The target is a nucleotidyltransferase domain-containing protein from Atribacterota.

Target sequence: MIKENVGNLLKEMLQEVDYKEIILFGSRARGDYSEKSDHDILIVMKNNLTIREKMELSSILRKKLAKEGIDADFIIKSKKEINYYKTKIGNVVREVLKEGIRL

Starting binder: EEEPPFSADAFKEPAEFIASRLLGKDPEEAIRKMEEIMERREDKPMQGPLSPEEDRLFQRLYIFFSRLYDAYVNGSDEAIERVLREGARR

Modelled complex:
Amino acid sequence: MIKENVGNLLKEMLQEVDYKEIILFGSRARGDYSEKSDHDILIVMKNNLTIREKMELSSILRKKLAKEGIDADFIIKSKKEINYYKTKIGNVVREVLKEGIRL
Amino acid sequence: EEEPPFSADAFKEPAEFIASRLLGKDPEEAIRKMEEIMERREDKPMQGPLSPEEDRLFQRLYIFFSRLYDAYVNGSDEAIERVLREGARR
Repeated sequence: MIKENVGNLLKEMLQEVDYKEIILFGSRARGDYSEKSDHDILIVMKNNLTIREKMELSSILRKKLAKEGIDADFIIKSKKEINYYKTKIGNVVREVLKEGIRL
Repeated sequence: EEEPPFSADAFKEPAEFIASRLLGKDPEEAIRKMEEIMERREDKPMQGPLSPEEDRLFQRLYIFFSRLYDAYVNGSDEAIERVLREGARR
């Protein structure tokens, strides 16, 4: 019996994208979610993307996951951006690195 | 501590500008404004460290911008207005 999960779907959708990691964070990673809670997803890219590229990728992924009944928000950051923000108090990157689940 | 500098009011002007351009079918200007806001922080971090509140504002704005853009591409004017309304409460 095979049950698709958000991680497998995202890896398939991102086959042609040069990403490093996909990390679930937020309430679903902490286990304090409802069934209506969004999935909070960080995609770590090997290279920087422009804001336009990030918005376009996010909208494609959101649409595809919605067809599977999955509501998701995406944060897309490069490895360089992750290294910058991981030291910022209150930044979501610190939450992700602390409580995130690598998919 | 009791009144963060980036309250719901601090989000309103950039949010409303972006939404108005998307409602007016000008996604290029909306994207340009998103870039202006996000690149000011991301491309020039050496101008000095952002406060924790400023960092959180830009992350919340980023998520909010992505929801607005998605509502434009995959949704409707009503979806854009709903995203704006819901984001303004935060």

All structures and binding outcomes described here are computed predictions, and none comes from an experiment.

The first step, E28K+Q59N, is predicted to be severely damaging. In the starting binder, our baseline, Glu28 forms a salt bridge with target Arg52 and Gln59 rests against target Val92. Lysine reverses a complementary charge and asparagine shortens the reach, but the variant has no reliable pose in which to check either effect.

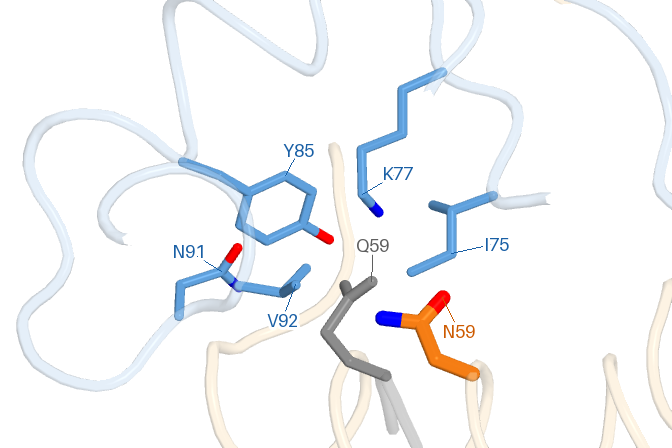
Q59N near target Ile75, Asn91 and Val92, with the old side chain gray, the new one orange and target residues blue. Only one of the repeated predictions is pictured each time, with dashes for its possible hydrogen bonds; a bond that most other predictions lack is treated as absent in the text.

I31M+R41E is also predicted to be very damaging, leaving the binder's placement uncertain. Baseline Ile31 packs against target Arg52 and Met55, while Arg41 hydrogen-bonds to target Tyr85. Glutamate might seem a better neighbor for the target's nearby Lys77, but any benefit could be outweighed by losing that bond or by the floppier methionine.

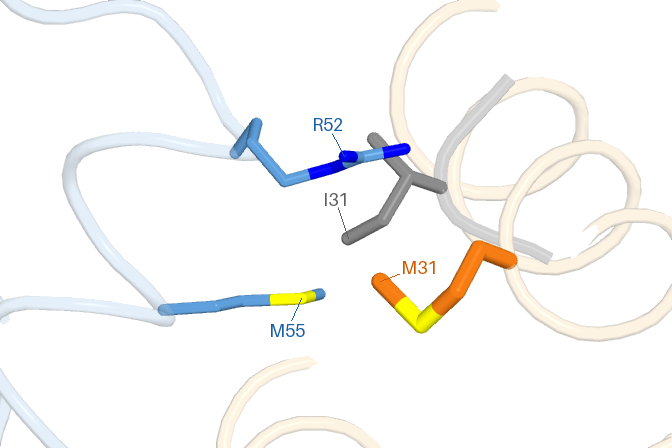
I31M beside target Arg52 and Met55.

With E28K+P45E, the change is predicted to be tolerated, and the baseline stays. Lys28 gives up the salt bridge, and Glu45, replacing a loop proline with no lasting contact, just grazes target Ile51. The binder shifts, losing the packing of Ile31 and Glu35 while its Asp70 gains a hydrogen bond to target Ser59. The Glu28 bridge therefore looks dispensable, and its loss alone is unlikely to explain the first step.

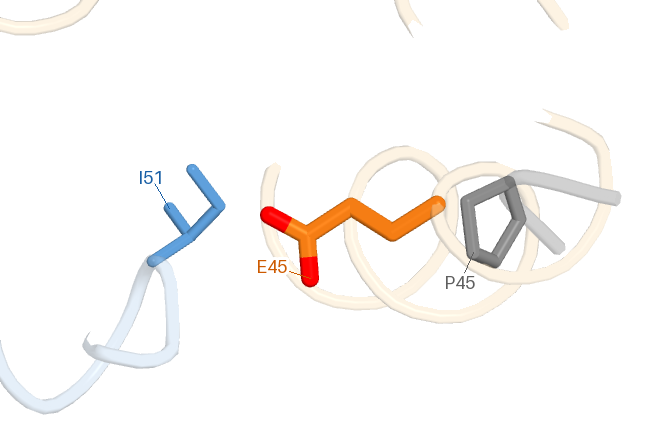
P45E near target Ile51, with the old binder laid onto the new pose.

The prediction for E35P+E42R is heavily damaging, with no dependable complex. Baseline Glu35 packs on target Ile51, and Glu42 lies near the like-charged target Glu81. Arginine could relieve that repulsion, but proline within helix 2 removes a backbone hydrogen-bond donor and may distort the helix.

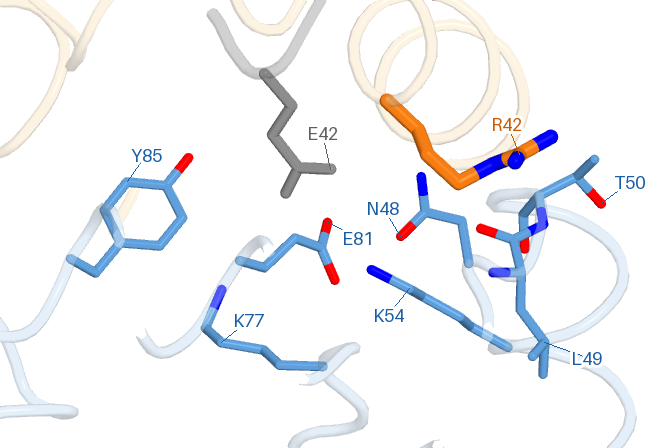
E42R laid onto the earlier pose, near target Lys54, Lys77, Glu81 and Tyr85.

P45D+Q59N is predicted to be advantageous and becomes the baseline. Asn59 keeps the contact with target Val92, Asp45 has no persistent target partner, and binder Met34 moves from target Met55 to Ile51. These small differences do not explain the gain or say which mutation supplies it. Since Q59N also appeared in the first step, its effect seems to depend on its company.

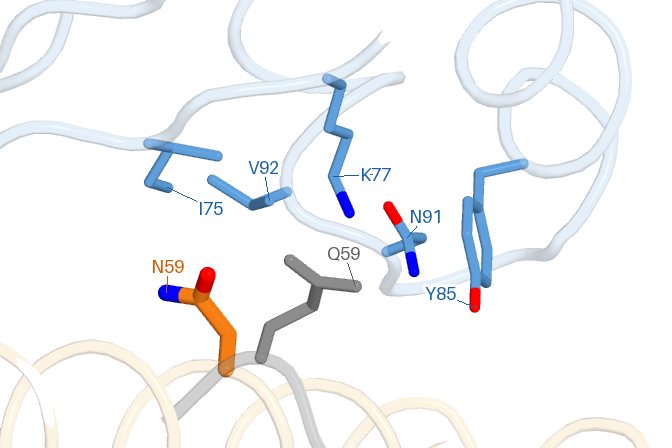
Q59N with target Ile75, Asn91 and Val92.

Next, M38H+R56N is predicted to be strongly damaging. His38 still meets target Ile51, though it is more polar than the methionine it replaces. Where Arg56 only brushed target Gly90, Asn56 hydrogen-bonds to the backbone of Gly90 and Val92 and packs on Asn91. The binder shifts, however, and its Ile31, Met34 and Asn59 lose packing, so the new bonds may come at the expense of the wider fit.

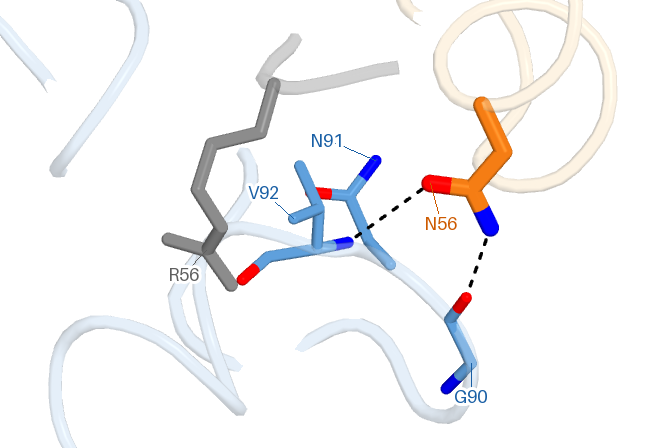
R56N by target Gly90, Asn91 and Val92, with the old binder laid onto the new pose.

For R56K+R67Y, the predicted effect is severely damaging, and no convincing pose emerges. Lysine preserves the charge at a position that scarcely reaches the target. Arg67, though, forms salt bridges with target Asp38 and Asp73, despite the nearby target Arg62. Neutral tyrosine cannot replace those bridges, making it the likelier culprit.

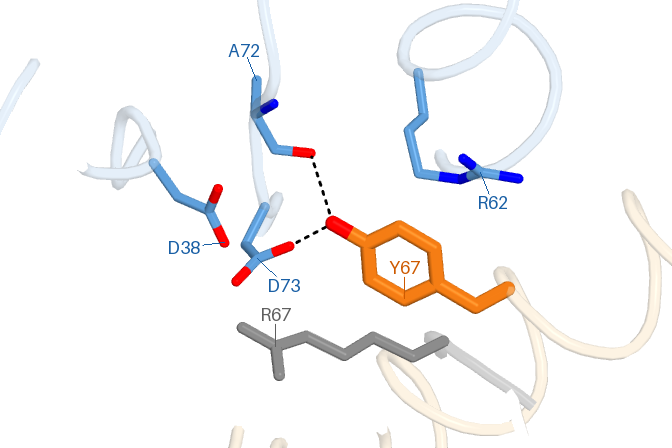
R67Y among target Asp38, Arg62 and Asp73.

E42R+F65M likewise is predicted to be very damaging, with the binding mode unresolved. In this baseline Glu42 only skims target Tyr85, while Phe65 packs on target Met55. Flexible methionine may fill the ring's space poorly, but E42R has now appeared in two damaging pairs and is also suspect.

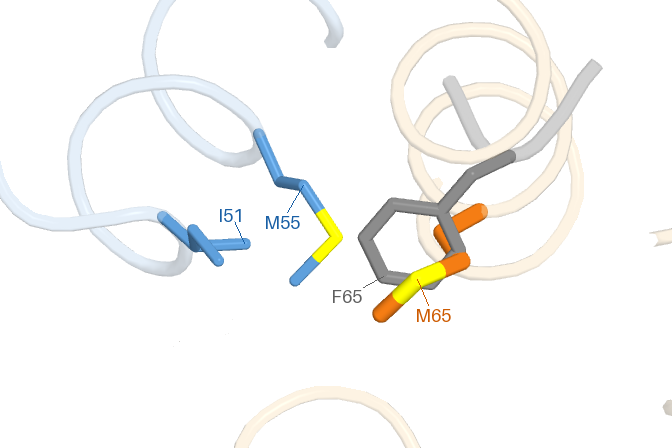
F65M beside target Ile51 and Met55.

The pair M46L+D70H is predicted to be advantageous, and both mutations join the baseline. Loop position 46 has no stable target contact with either side chain. Asp70 packed on target Ser59 and Arg62 and formed a salt bridge with the latter. His70 gives up the bridge but keeps the packing, extends it to target Lys63, and hydrogen-bonds to Ser59 through both side chain and backbone. A ring that can both pack and hydrogen-bond plausibly suits this polar patch, although it is not tested alone. On helix 2, Glu35 takes over from Glu28 in bridging to target Arg52, and Glu42 gains packing on target Ile51.

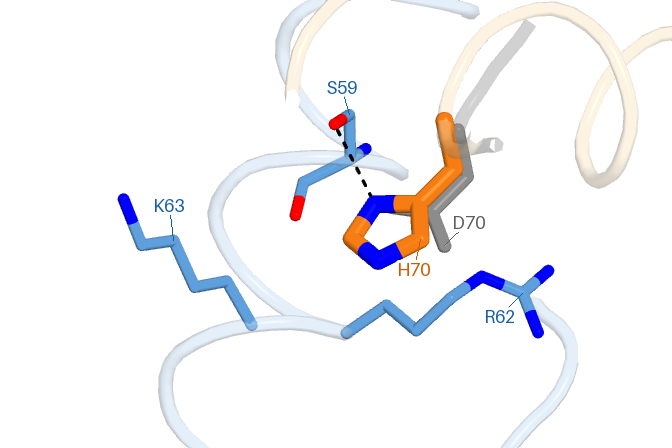
D70H with target Ser59, Arg62 and Lys63.

P4F+S20N is predicted to be highly damaging. Neither position, one in the N-terminal loop and one in helix 1, holds a target contact before or after. Binder Tyr69 loses its hydrogen bond to target Glu56 but gains packing on Ser59, which hardly accounts for so large an effect.

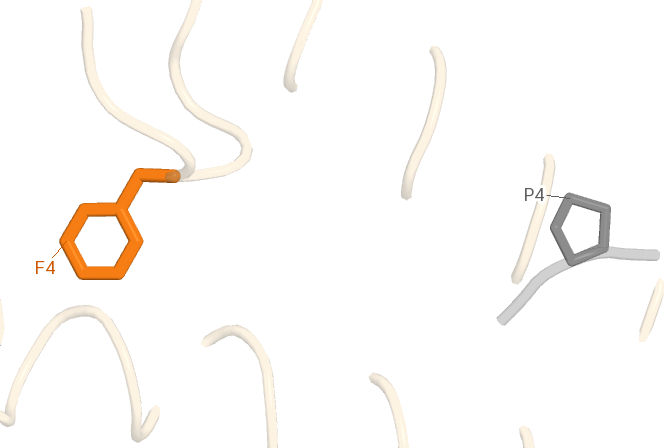
P4F with the old binder laid onto the new pose and no target residue close enough to draw.

Adding one hydroxyl and removing another, F17Y+Y72F is predicted to be severely damaging too. Neither site engages the target in either form. The Glu28 salt bridge returns, but binder Tyr69 loses its packing on target Arg52 and its bond to Glu56. The mutations may act indirectly, through the binder's own packing.

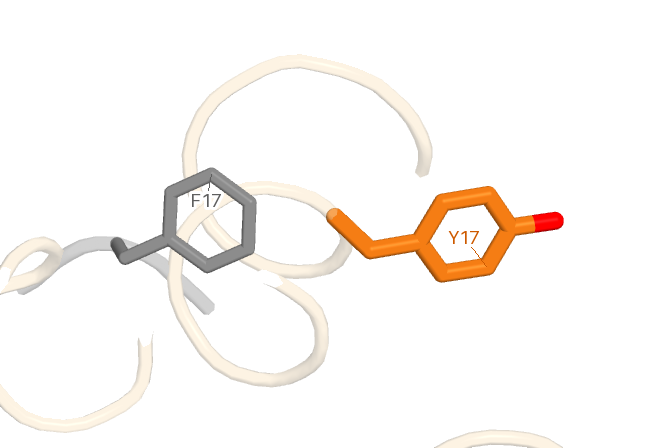
F17Y with the old binder laid onto the new pose and no target residue within drawing range.

M38L+Y62F comes out as strongly damaging in the prediction. Leu38 retains methionine's contact with target Ile51. Tyr62 packed on target Met55 and Ile75 and hydrogen-bonded to the backbone of Ile76, whereas Phe62 lies against Lys54 and Ile75 without that bond. Binder Phe65 and Ser66 also come off Met55, suggesting that the hydroxyl helps seat helix 3.

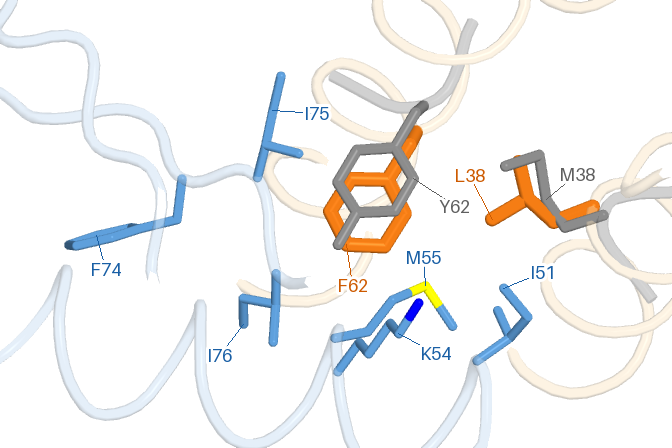
Y62F and M38L with target Ile51, Lys54, Met55, Ile75 and Ile76.

R41W+Y62L is predicted to be very damaging as well. Arg41 had only a glancing contact with target Tyr85, and neither Trp41 nor Leu62 finds a lasting partner. The binder moves, pulling its Pro52 off target Ile89 and its Phe65 off Ile51 and Met55. Leucine probably lacks the reach to stand in for tyrosine.

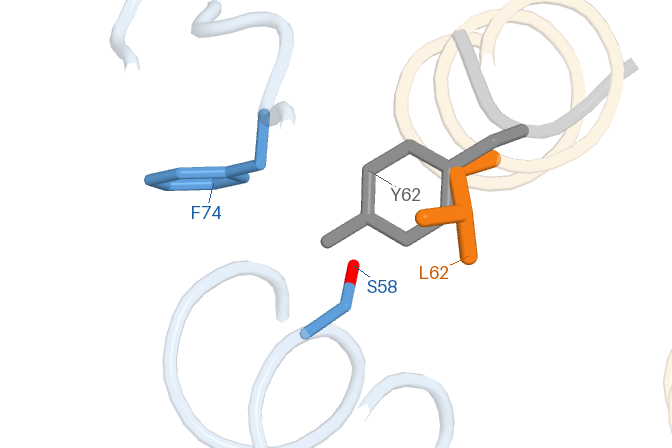
Y62L near target Ser58 and Phe74, with the old binder laid onto the new pose.

In the next step, E28K+Y62F is predicted to be heavily damaging. Position 28 is now disengaged with either side chain. Phe62 keeps the packing on target Met55 and Ile75 and adds Lys54, but the bond to Ile76 is absent and the pose shifts. Because E28K was tolerated earlier, albeit in another background, the missing hydroxyl is the more probable cause.

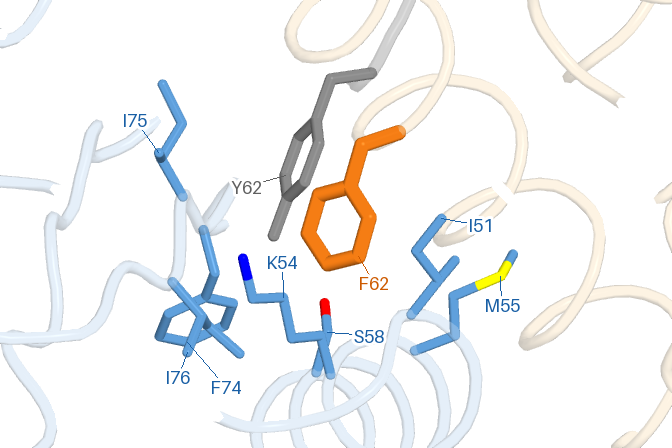
Y62F with target Lys54, Met55, Ile75 and Ile76.

Predictions make E53K+L84R severely damaging, yet the contacts offer no explanation. Neither site engages the target before or after. Adding positive charge to helices 3 and 4 might disturb the fold or be unfavorable near the target's many basic residues.

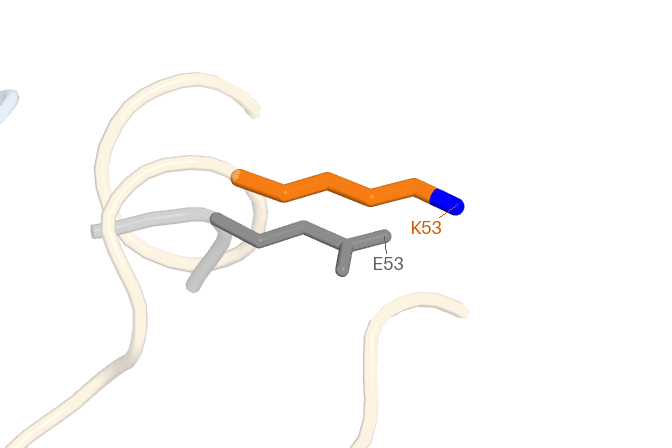
E53K, with no target residue near enough to draw.

I63K+F65I is predicted to be highly damaging. Lys63 keeps isoleucine's packing on target Asp73 and adds a salt bridge to target Asp40. Ile65, however, loses phenylalanine's hold on target Ile51 and Met55. Binder Tyr62 and Ser66 also lose their hydrogen bonds to target Ile76 and Arg62, respectively. The new charge pair apparently cannot make up for a loosened central patch.

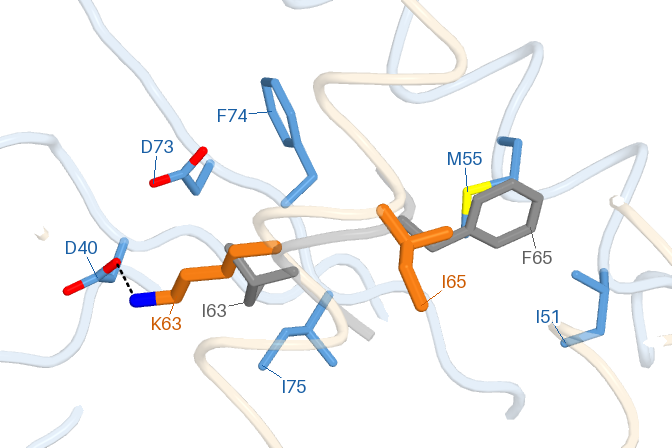
I63K and F65I with target Asp40, Ile51, Met55 and Asp73.

E35Y+Y62R is predicted to be severely damaging and gives no trustworthy pose. Tyr35 cannot reproduce glutamate's salt bridge to target Arg52, and Arg62 on the binder puts a charge where tyrosine lay against target Met55 and Ile75. Either could be responsible.

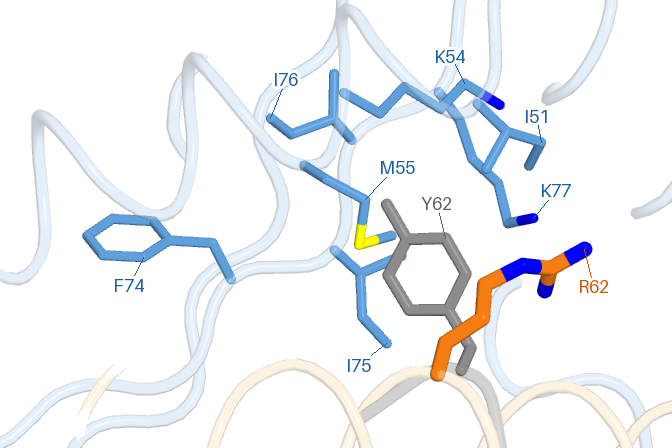
Y62R laid onto the earlier pose, near target Lys54, Met55, Ile75 and Ile76.

The best design carries P45D+M46L+Q59N+D70H. It is predicted to be far better than the start, with a confidently modelled interface.

Final binder: EEEPPFSADAFKEPAEFIASRLLGKDPEEAIRKMEEIMERREDKDLQGPLSPEEDRLFNRLYIFFSRLYHAYVNGSDEAIERVLREGARR

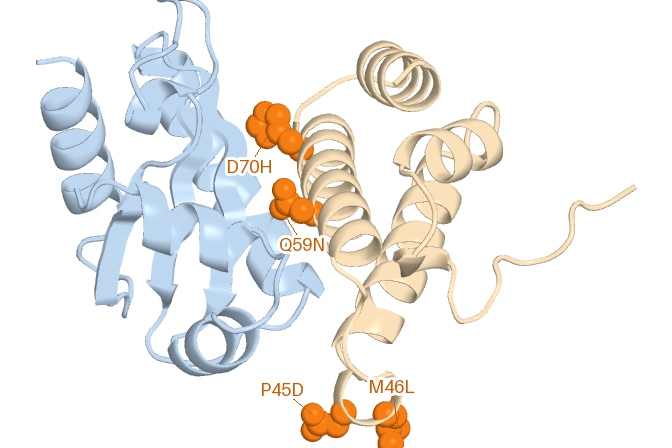
The final complex, with the target pale blue, the binder pale orange and side chains that differ from the start as orange spheres.

The predictions favor a binder whose helix 3 covers the target's hydrophobic Ile51, Met55 and Ile75 with aromatic side chains. Position 62 appears to need tyrosine, for both its ring and its bond to the target's Ile76 backbone, and position 65 favors phenylalanine. Further along, they favor Arg67 against target Asp38 and Asp73, Tyr69 bonding to target Glu56, and His70 and Asn74 at target Ser59 and Lys63. Binder Pro52, Asp55 and Asn59 lie along the target stretch from Ile89 to Val92. Helix 2 supplies Met38 against target Ile51, with acidic Glu35 and Glu42 pairing with target Arg52 and Lys54.

Since every mutation is tested in a pair, these preferences are inferences. They argue against replacing the central aromatics, removing the charge at 67, putting proline in helix 2 or arginine at 42, and trading established packing for new polar contacts. Even positions away from the target should not be assumed free to change.